The starting design is a nanobody modelled against the protein component of ribonuclease P from Gammaproteobacteria. All structures and changes in binding come from computation, and none has been checked by experiment.

Target: MPRAVSASPRKPFGFPRDHRLLKPDEFRAVFRTGQRVHNRHWMLVVAPGVTGSPARLGLAVSKKCAKRAVDRNRIKRVTRDWFRHAGLQGVDIVVTGKRGVADLSKPELRDSLKRLQRRLGSS

Starting design: QVQLVESGGGLVQAEGSLRLSCLVSGDVSVNFEEGWYRQAPGKQREFVARILSNGSIDYADSVRGRFTISKDNSKKTLYLQMGSLQPEDTAVYYCRLRSLVYYWGQGTQVTVSS

This is the structural model for those sequences.
């Protein structure tokens, strides 16, 4: 029987859907109620999530943050990797970049985000 | 490192009072909620009282009117004033801080004798 199209699904999920903020109203809720923490290159907006639910990440990496798609993708990948290893519990977090973030390499982005995390007392 | 340390537990007669303290040490730059939970032998841990970051206070129905939660930011201490204590209030009481992760204290025993 024909099945080629529905072969095994591509599962890029080290970042499953229940760990993501997807809807605009979810982002708005975090921006409205969340606490803002930042350094030179990153801004995090952190709100309490649903009790008993895993932490969720929202990526707010727009053209205002990084004009080139390759830069936005690099920033998004660094952020997803950081989130998978950050050990967050029961929070909704939105991550965006500040002016100049697109100029950083992957190691520089990673190090800057880790330094910000350490200031928050989670590691 | 963030640590929570409870104190003030002990043995008290029914209708008595106790004041629990929870000292929060370490740097806590994100704080959504501070509260008290308790666990009686053989039972699930249950909510007692909390203060949200916006100042709102919630109590479990079983303690409303008898317990008062408060905090002193200068001393980094969360309090639970417990009045009109009954044997069913006997439990280990834990403080909890909700930040990027949940921080728990190790608990303090409260025993109410009849």
């Amino acid at each position: 029987m024909p099945r080629a199209v529905s072969a095994s699904p591509r599962k890029p999920f080290g970042f499953p859907r229940d760990h993501r903020l997807l809807k605009p109203d979810e982002f708005r809720a975090v921006f409205r109620t969340g606490q803002r923490v930042h350094n030179r290159h990153w801004m995090l907006v952190v709100a309490p999530g649903v009790t008993g639910s895993p932490a969720r990440l929202g990526l707010a990496v727009s053209k205002k943050c990084a004009k080139r798609a390759v830069d936005r993708n690099r920033i998004k990948r660094v952020t997803r990797d950081w989130f998978r290893h950050a050990g967050l519990q029961g929070v909704d977090i939105v991550v965006t970049g500040k002016r100049g973030v697109a100029d950083l390499s992957k190691p520089e982005l990673r190090d800057s985000l880790k330094r910000l995390q350490r200031r928050l007392g989670s590691s | 490192q963030v640590q929570l340390v409870e104190s003030g537990g002990g043995l008290v007669q029914a209708e008595g009072s106790l004041r629990l303290s929870c000292l929060v040490s370490g740097d806590v730059s994100v704080n959504f909620e501070e509260g008290w939970y308790r666990q009686a032998p053989g039972k699930q841990r249950e909510f007692v009282a909390r203060i949200l970051s916006n100042g709102s206070i919630d109590y479990a129905d079983s303690v409303r009117g008898r317990f008062t939660i408060s905090k002193d930011n200068s001393k980094k201490t969360l309090y639970l004033q417990m009045g009109s204590l009954q044997p069913e209030d006997t439990a280990v009481y834990y403080c909890r801080l909700r930040s990027l992760v949940y921080y728990w204290g190790q608990g303090t025993q409260v025993t109410v004798s009849s």

Numbering runs sequentially along each chain, without an antibody scheme. In CDR1, Phe32 lies on target strand residues Gln35, Val46, Ala47, Pro48 and Val91, while Ser29 hydrogen-bonds to the backbone of target Arg119 in the C-terminal helix. CDR3 spans the target's loop around Gln89 and its tail around Gly121. Each design edits the parent, the best nanobody so far.

## Design 1

Phe32→Ala is predicted to impair binding. A methyl group probably cannot cover the largely nonpolar patch around target Val46 and Pro48 as the ring does, and no reliable pose emerges.

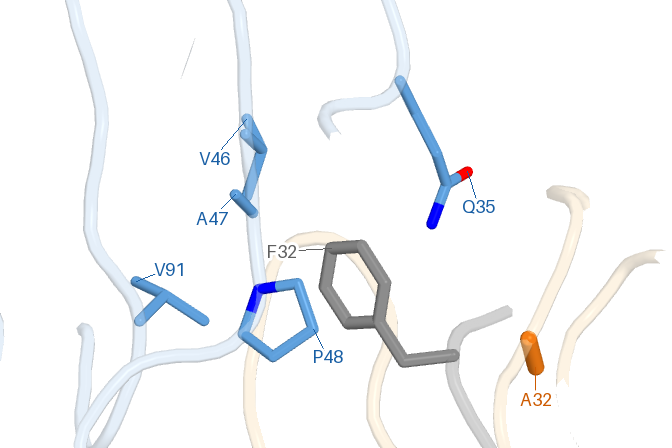
Phe32→Ala beside target Val46 and Pro48, with the old side chain gray, the new one orange and target residues blue. Each close-up shows one of several predicted models, with close polar atoms joined by dashes; only those that persist from model to model count as bonds in the text.

## Design 2

With Ser29→Thr and Ser99→Asn, predicted affinity decreases. Ser29 bonds to target Arg119, while Ser99 in CDR3 only grazes target Gln89 and Val91. Either larger replacement might crowd the interface, but their placement is uncertain.

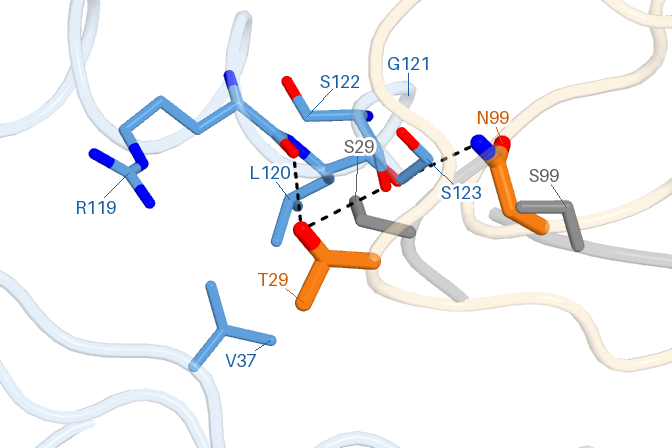
Ser29→Thr and Ser99→Asn near target Arg119, Leu120 and Gly121.

## Design 3

Ser29→Trp with Leu100→Lys weakens the modelled interaction. In CDR3, Leu100 rests against target Val46, Leu88, Leu120 and Ser122, a mostly greasy setting for a charge. Tryptophan's bulk could also be responsible, and there is no dependable pose to consult.

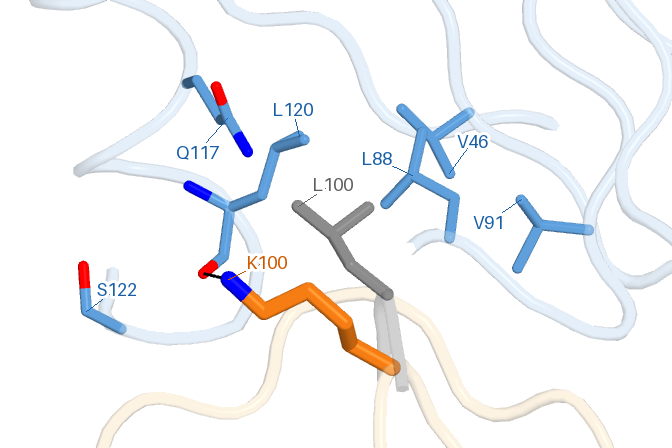
Leu100→Lys among target Val46, Leu88 and Leu120.

## Design 4

Arg98→His and Tyr102→Asp are predicted to diminish binding. Arg98 lies against target Pro48 and bonds to the backbone of Gly49 and Gly90, while Tyr102 holds target Gln89. Shorter side chains may forfeit these CDR3 contacts, though the new arrangement is unresolved.

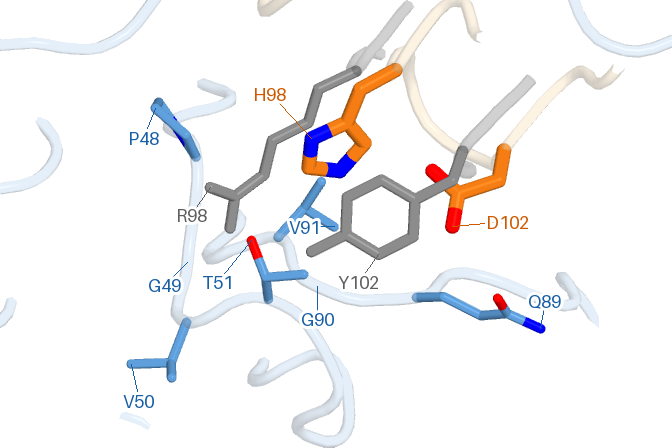
Arg98→His and Tyr102→Asp near target Pro48, Gln89 and Gly90.

## Design 5

Predicted affinity decreases with Arg98→Gln and Tyr102→Asn, and the pose is again uncertain. Both replacements are neutral, so added negative charge cannot explain both this loss and the last. Removing the ring from beside target Gln89 is one possible shared cause.

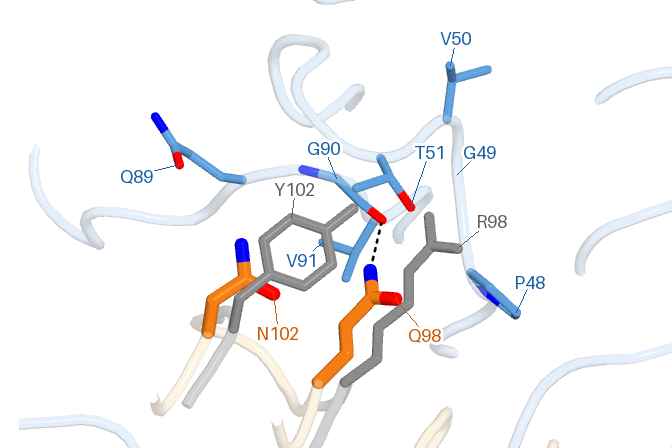
Arg98→Gln and Tyr102→Asn near target Gly49, Gln89 and Gly90.

## Design 6

Ser99→Thr and Leu100→Ala are predicted to boost binding, and both carry forward. Thr99 touches the target only lightly. Ala100 gives up much of leucine's packing but keeps its backbone bond to target Gln89 and adds one to Leu120. Binder Ser29, Val30 and Tyr103 gain packing on target Arg119, Leu120 and Gly121, respectively. Less bulk may let the loops settle closer, although neither edit is tested alone.

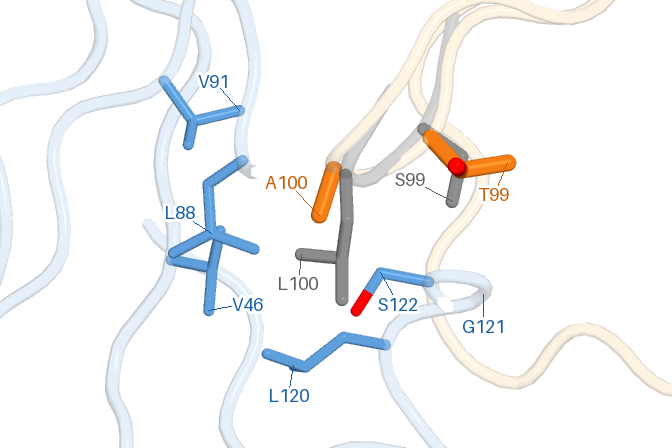
Leu100→Ala and Ser99→Thr near target Val91, Leu120 and Gly121.

## Design 7

Arg98→Asn leaves predicted affinity about level, and the parent stays. Asparagine retains only the bond to target Gly90. The nanobody shifts, bringing its Leu52 onto target Pro48 and its Tyr102 onto Gly90, while losing contacts that include Ala100's bond to target Leu120. Gains and losses appear to cancel.

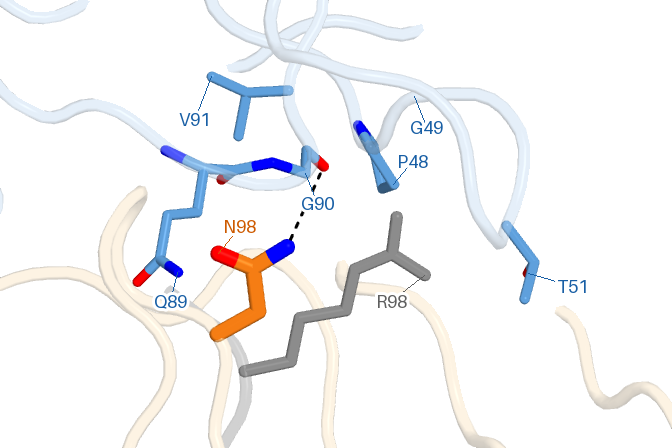
Arg98→Asn beside target Pro48, Gly49 and Gly90.

## Design 8

The modelled interaction gets much weaker with Phe32→Ile and Val101→Asp. Isoleucine lacks the flat face that covers the target's strands, and aspartate puts a charge where valine meets target Gln89 and Ser122. Either could matter, and the complex cannot be placed reliably.

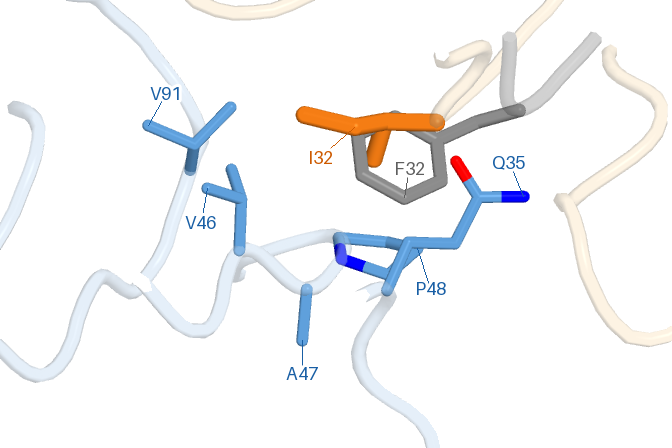
Phe32→Ile beside target Gln35, Val46 and Pro48.

## Design 9

Tyr102→Trp is predicted to impair binding. The larger ring still touches target Gln89 and reaches Thr51, but the residue's backbone bond to Gln89 disappears. Binder Arg98 gains a bond to Thr51 while leaving Pro48, and binder Val101 leaves Gln89. The extra bulk seems to unsettle CDR3.

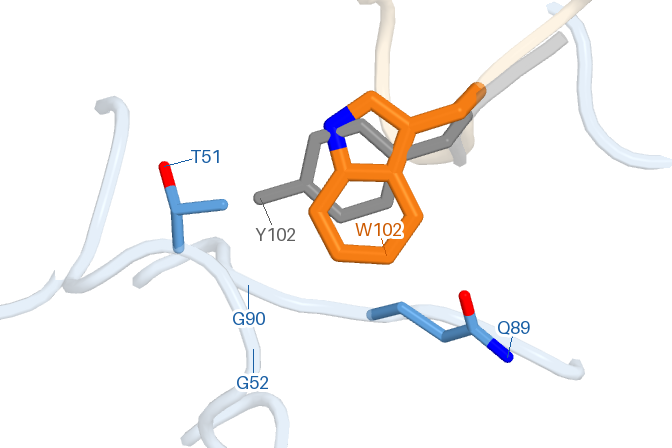
Tyr102→Trp near target Thr51 and Gln89.

## Design 10

With Asn31→Val and Val101→Arg, predicted affinity increases, giving a new parent. Val31 preserves the backbone bond to target Gln35, and Arg101 the packing on target Gln89 and Ser122. Binder Val30 gains contact with Gln35 and Thr99 bonds to target Gly121, while Ser29 loses packing on target Arg119. The benefit may be indirect and cannot be assigned to either edit.

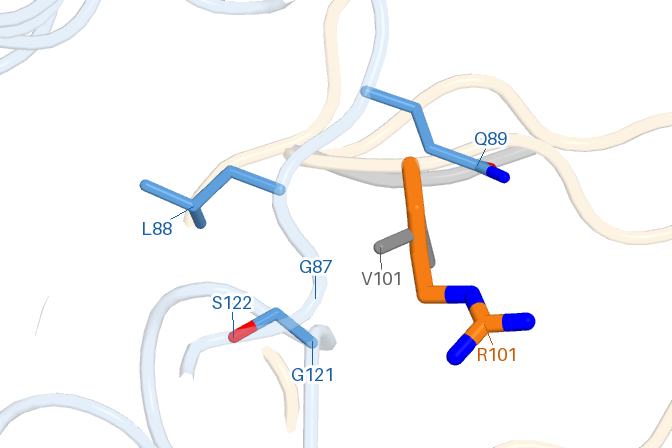
Val101→Arg beside target Gln89 and Ser122.

## Design 11

Ala100→Val and Tyr102→Val are predicted to diminish binding. Val100 adds packing on target Leu88, Val91 and Ser122 but loses the backbone bond to Leu120, and Val102 makes no lasting contact. Binder Val30, Phe32 and Arg98 also lose packing. Filling more space locally apparently fails to repay these losses.

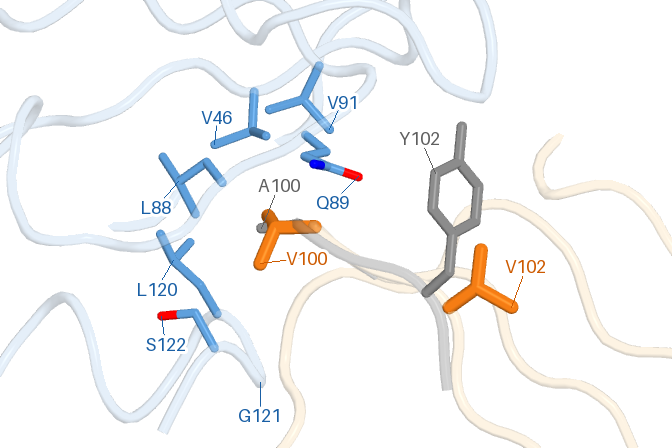
Ala100→Val and Tyr102→Val near target Leu88, Gln89 and Leu120.

## Design 12

Val28→Ser with Arg98→Tyr strengthens the modelled interaction, and both are kept. In CDR1, Ser28 trades packing on target Gly121 for a bond to the Leu120 backbone. Tyr98 retains arginine's contacts and also lies against target Gly90. Elsewhere, binder Gln1 bonds to target Ser123, while the bonds from Thr99 to target Gly121 and Ala100 to target Leu120 lapse. Both new hydroxyls plausibly suit exposed backbone.

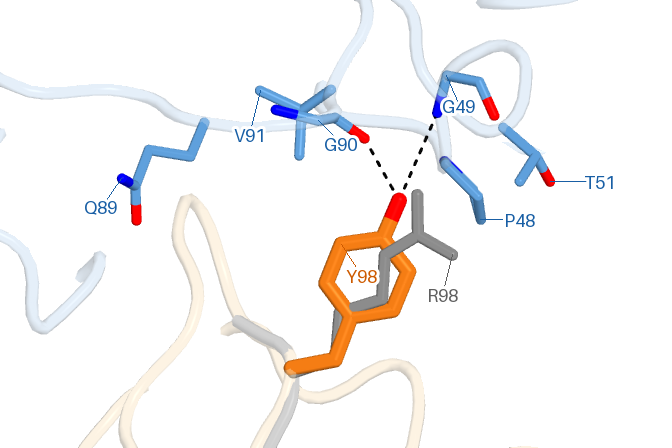
Arg98→Tyr beside target Pro48, Gly49 and Gly90.

## Design 13

Predicted affinity decreases sharply with Thr99→Val, and no trustworthy pose remains. In this parent, Thr99 bonds to the backbone of target Leu120. Valine has nearly the same shape but no hydroxyl, which points to hydrogen bonding as this position's job.

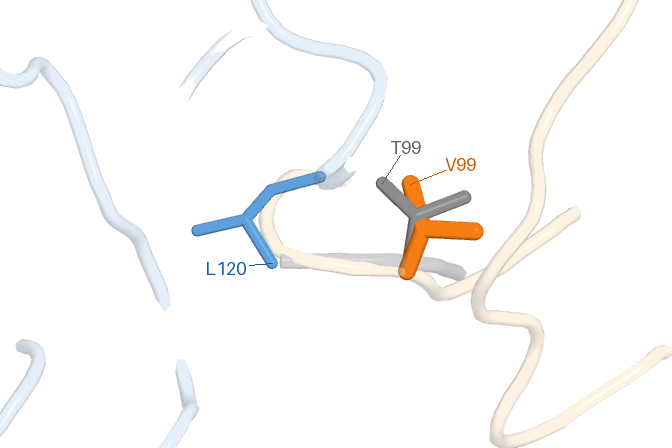
Thr99→Val beside target Leu120.

## Design 14

Ser29→Glu and Phe32→Met are predicted to impair binding severely. Ser29 sits against target Val37 and Arg119, where glutamate may not fit, and flexible methionine may poorly replace the ring on the target's strands. With the pose unresolved, both explanations are tentative.

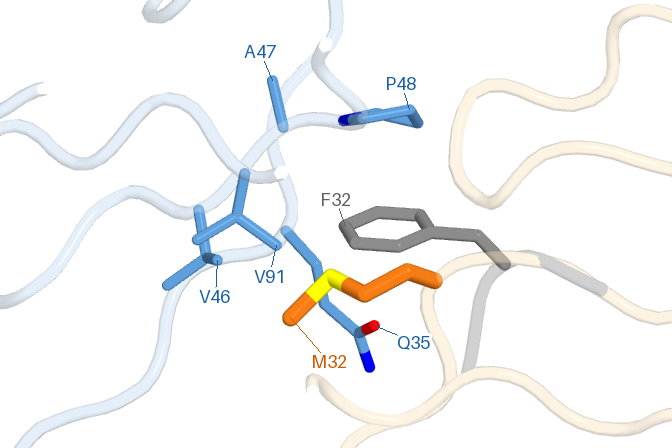
Phe32→Met beside target Gln35, Val46 and Pro48.

## Design 15

With Ala100→Met and Arg101→Ile, the modelled interaction gets far weaker. A long side chain could push the binder's backbone away from target Gln89 and Leu120, and isoleucine may fit less well than arginine against target Gln89 and Ser122. The new contacts cannot be established.

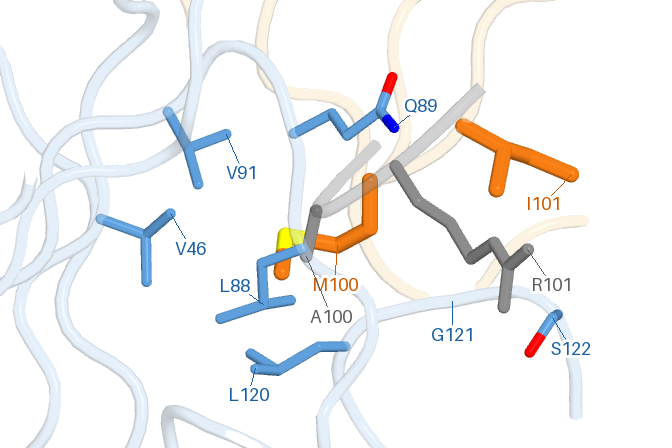
Ala100→Met and Arg101→Ile near target Gln89, Leu120 and Ser122.

## Design 16

Tyr103→Trp is predicted to improve binding and joins the parent. Tryptophan keeps the bond and packing at target Gly121 and swaps a bond to Ser122 for packing. Binder Ser28 and Thr99 gain bonds to Gly121, though Gln1 releases target Ser123. The broader ring may steady the target's tail.

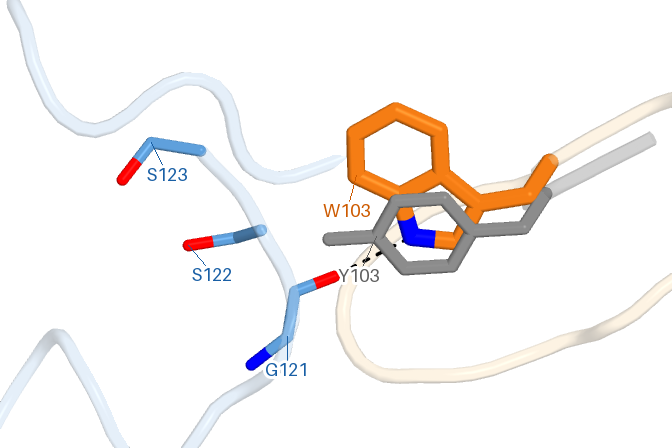
Tyr103→Trp beside target Gly121, Ser122 and Ser123.

## Design 17

Val30→Tyr with Thr99→Met greatly decreases predicted affinity and leaves the pose in doubt. Val30 nestles among target Gln35, Val46 and Leu120, where tyrosine may be too large. Methionine also lacks the hydroxyl that likely bonds to target Gly121.

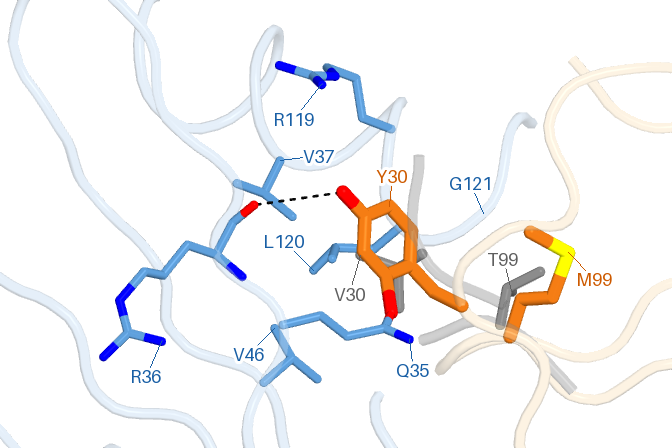
Val30→Tyr and Thr99→Met near target Gln35, Val46, Leu120 and Gly121.

## Design 18

Phe32→Leu and Ser53→Glu are predicted to diminish binding greatly, with no convincing pose. Ser53 in CDR2 only brushes target Gln35, so losing the ring on the target's strands seems the likelier cause, though the new charge may contribute.

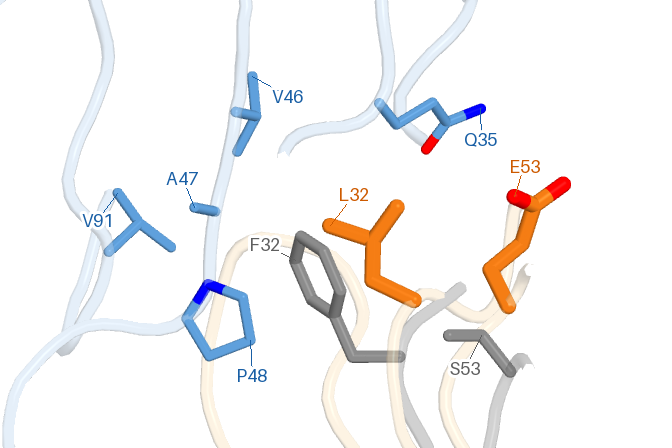
Phe32→Leu and Ser53→Glu near target Gln35, Val46 and Pro48.

## Design 19

Val31→Ala makes the modelled interaction much weaker, and its geometry is uncertain. Val31 bonds to target Gln35 through its backbone, as alanine also could, so the contacts do not explain this result.

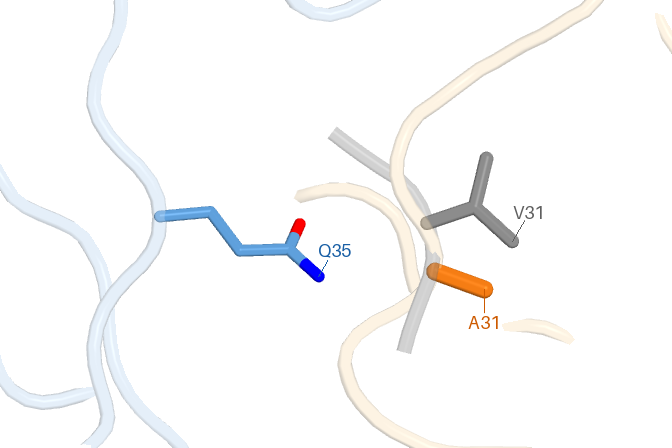
Val31→Ala beside target Gln35.

## The best design and what the target favors

Design 16 is the best overall, with predicted binding far stronger than at the start. It carries Val28→Ser, Asn31→Val, Arg98→Tyr, Ser99→Thr, Leu100→Ala, Val101→Arg and Tyr103→Trp.

Final design: QVQLVESGGGLVQAEGSLRLSCLVSGDSSVVFEEGWYRQAPGKQREFVARILSNGSIDYADSVRGRFTISKDNSKKTLYLQMGSLQPEDTAVYYCRLYTARYWWGQGTQVTVSS

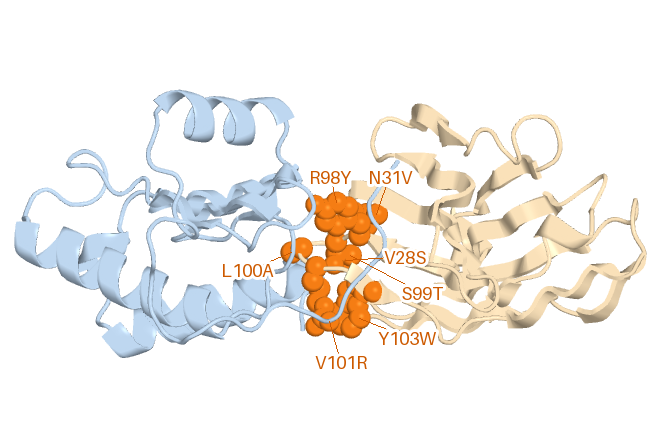
The final complex, with the target pale blue, the binder pale orange and side chains that differ from the start as orange spheres.

The predictions favor a binder that covers the target's nonpolar strand patch and hydrogen-bonds to exposed backbone at Gln89, Gly90 and Arg119 through Gly121. Aromatic residues supply much of the packing: binder Phe32 on the strands, Tyr102 on the Gln89 loop and Trp103 on the tail. Binder position 98 is more tolerant, accepting arginine, asparagine or tyrosine, each bonded to target Gly90.

Near the end of the target's helix, the predictions favor small binder residues: Ser28, Ser29, Val30, Ala100 and especially Thr99 with its hydroxyl. Val31 and Arg101 are favored as a pair. Single edits argue against alanine at 31 or 32, valine at 99 and tryptophan at 102. Paired edits suggest, less firmly, avoiding bulk at 29, 30 and 100, and any loss of the ring at 32 or 102.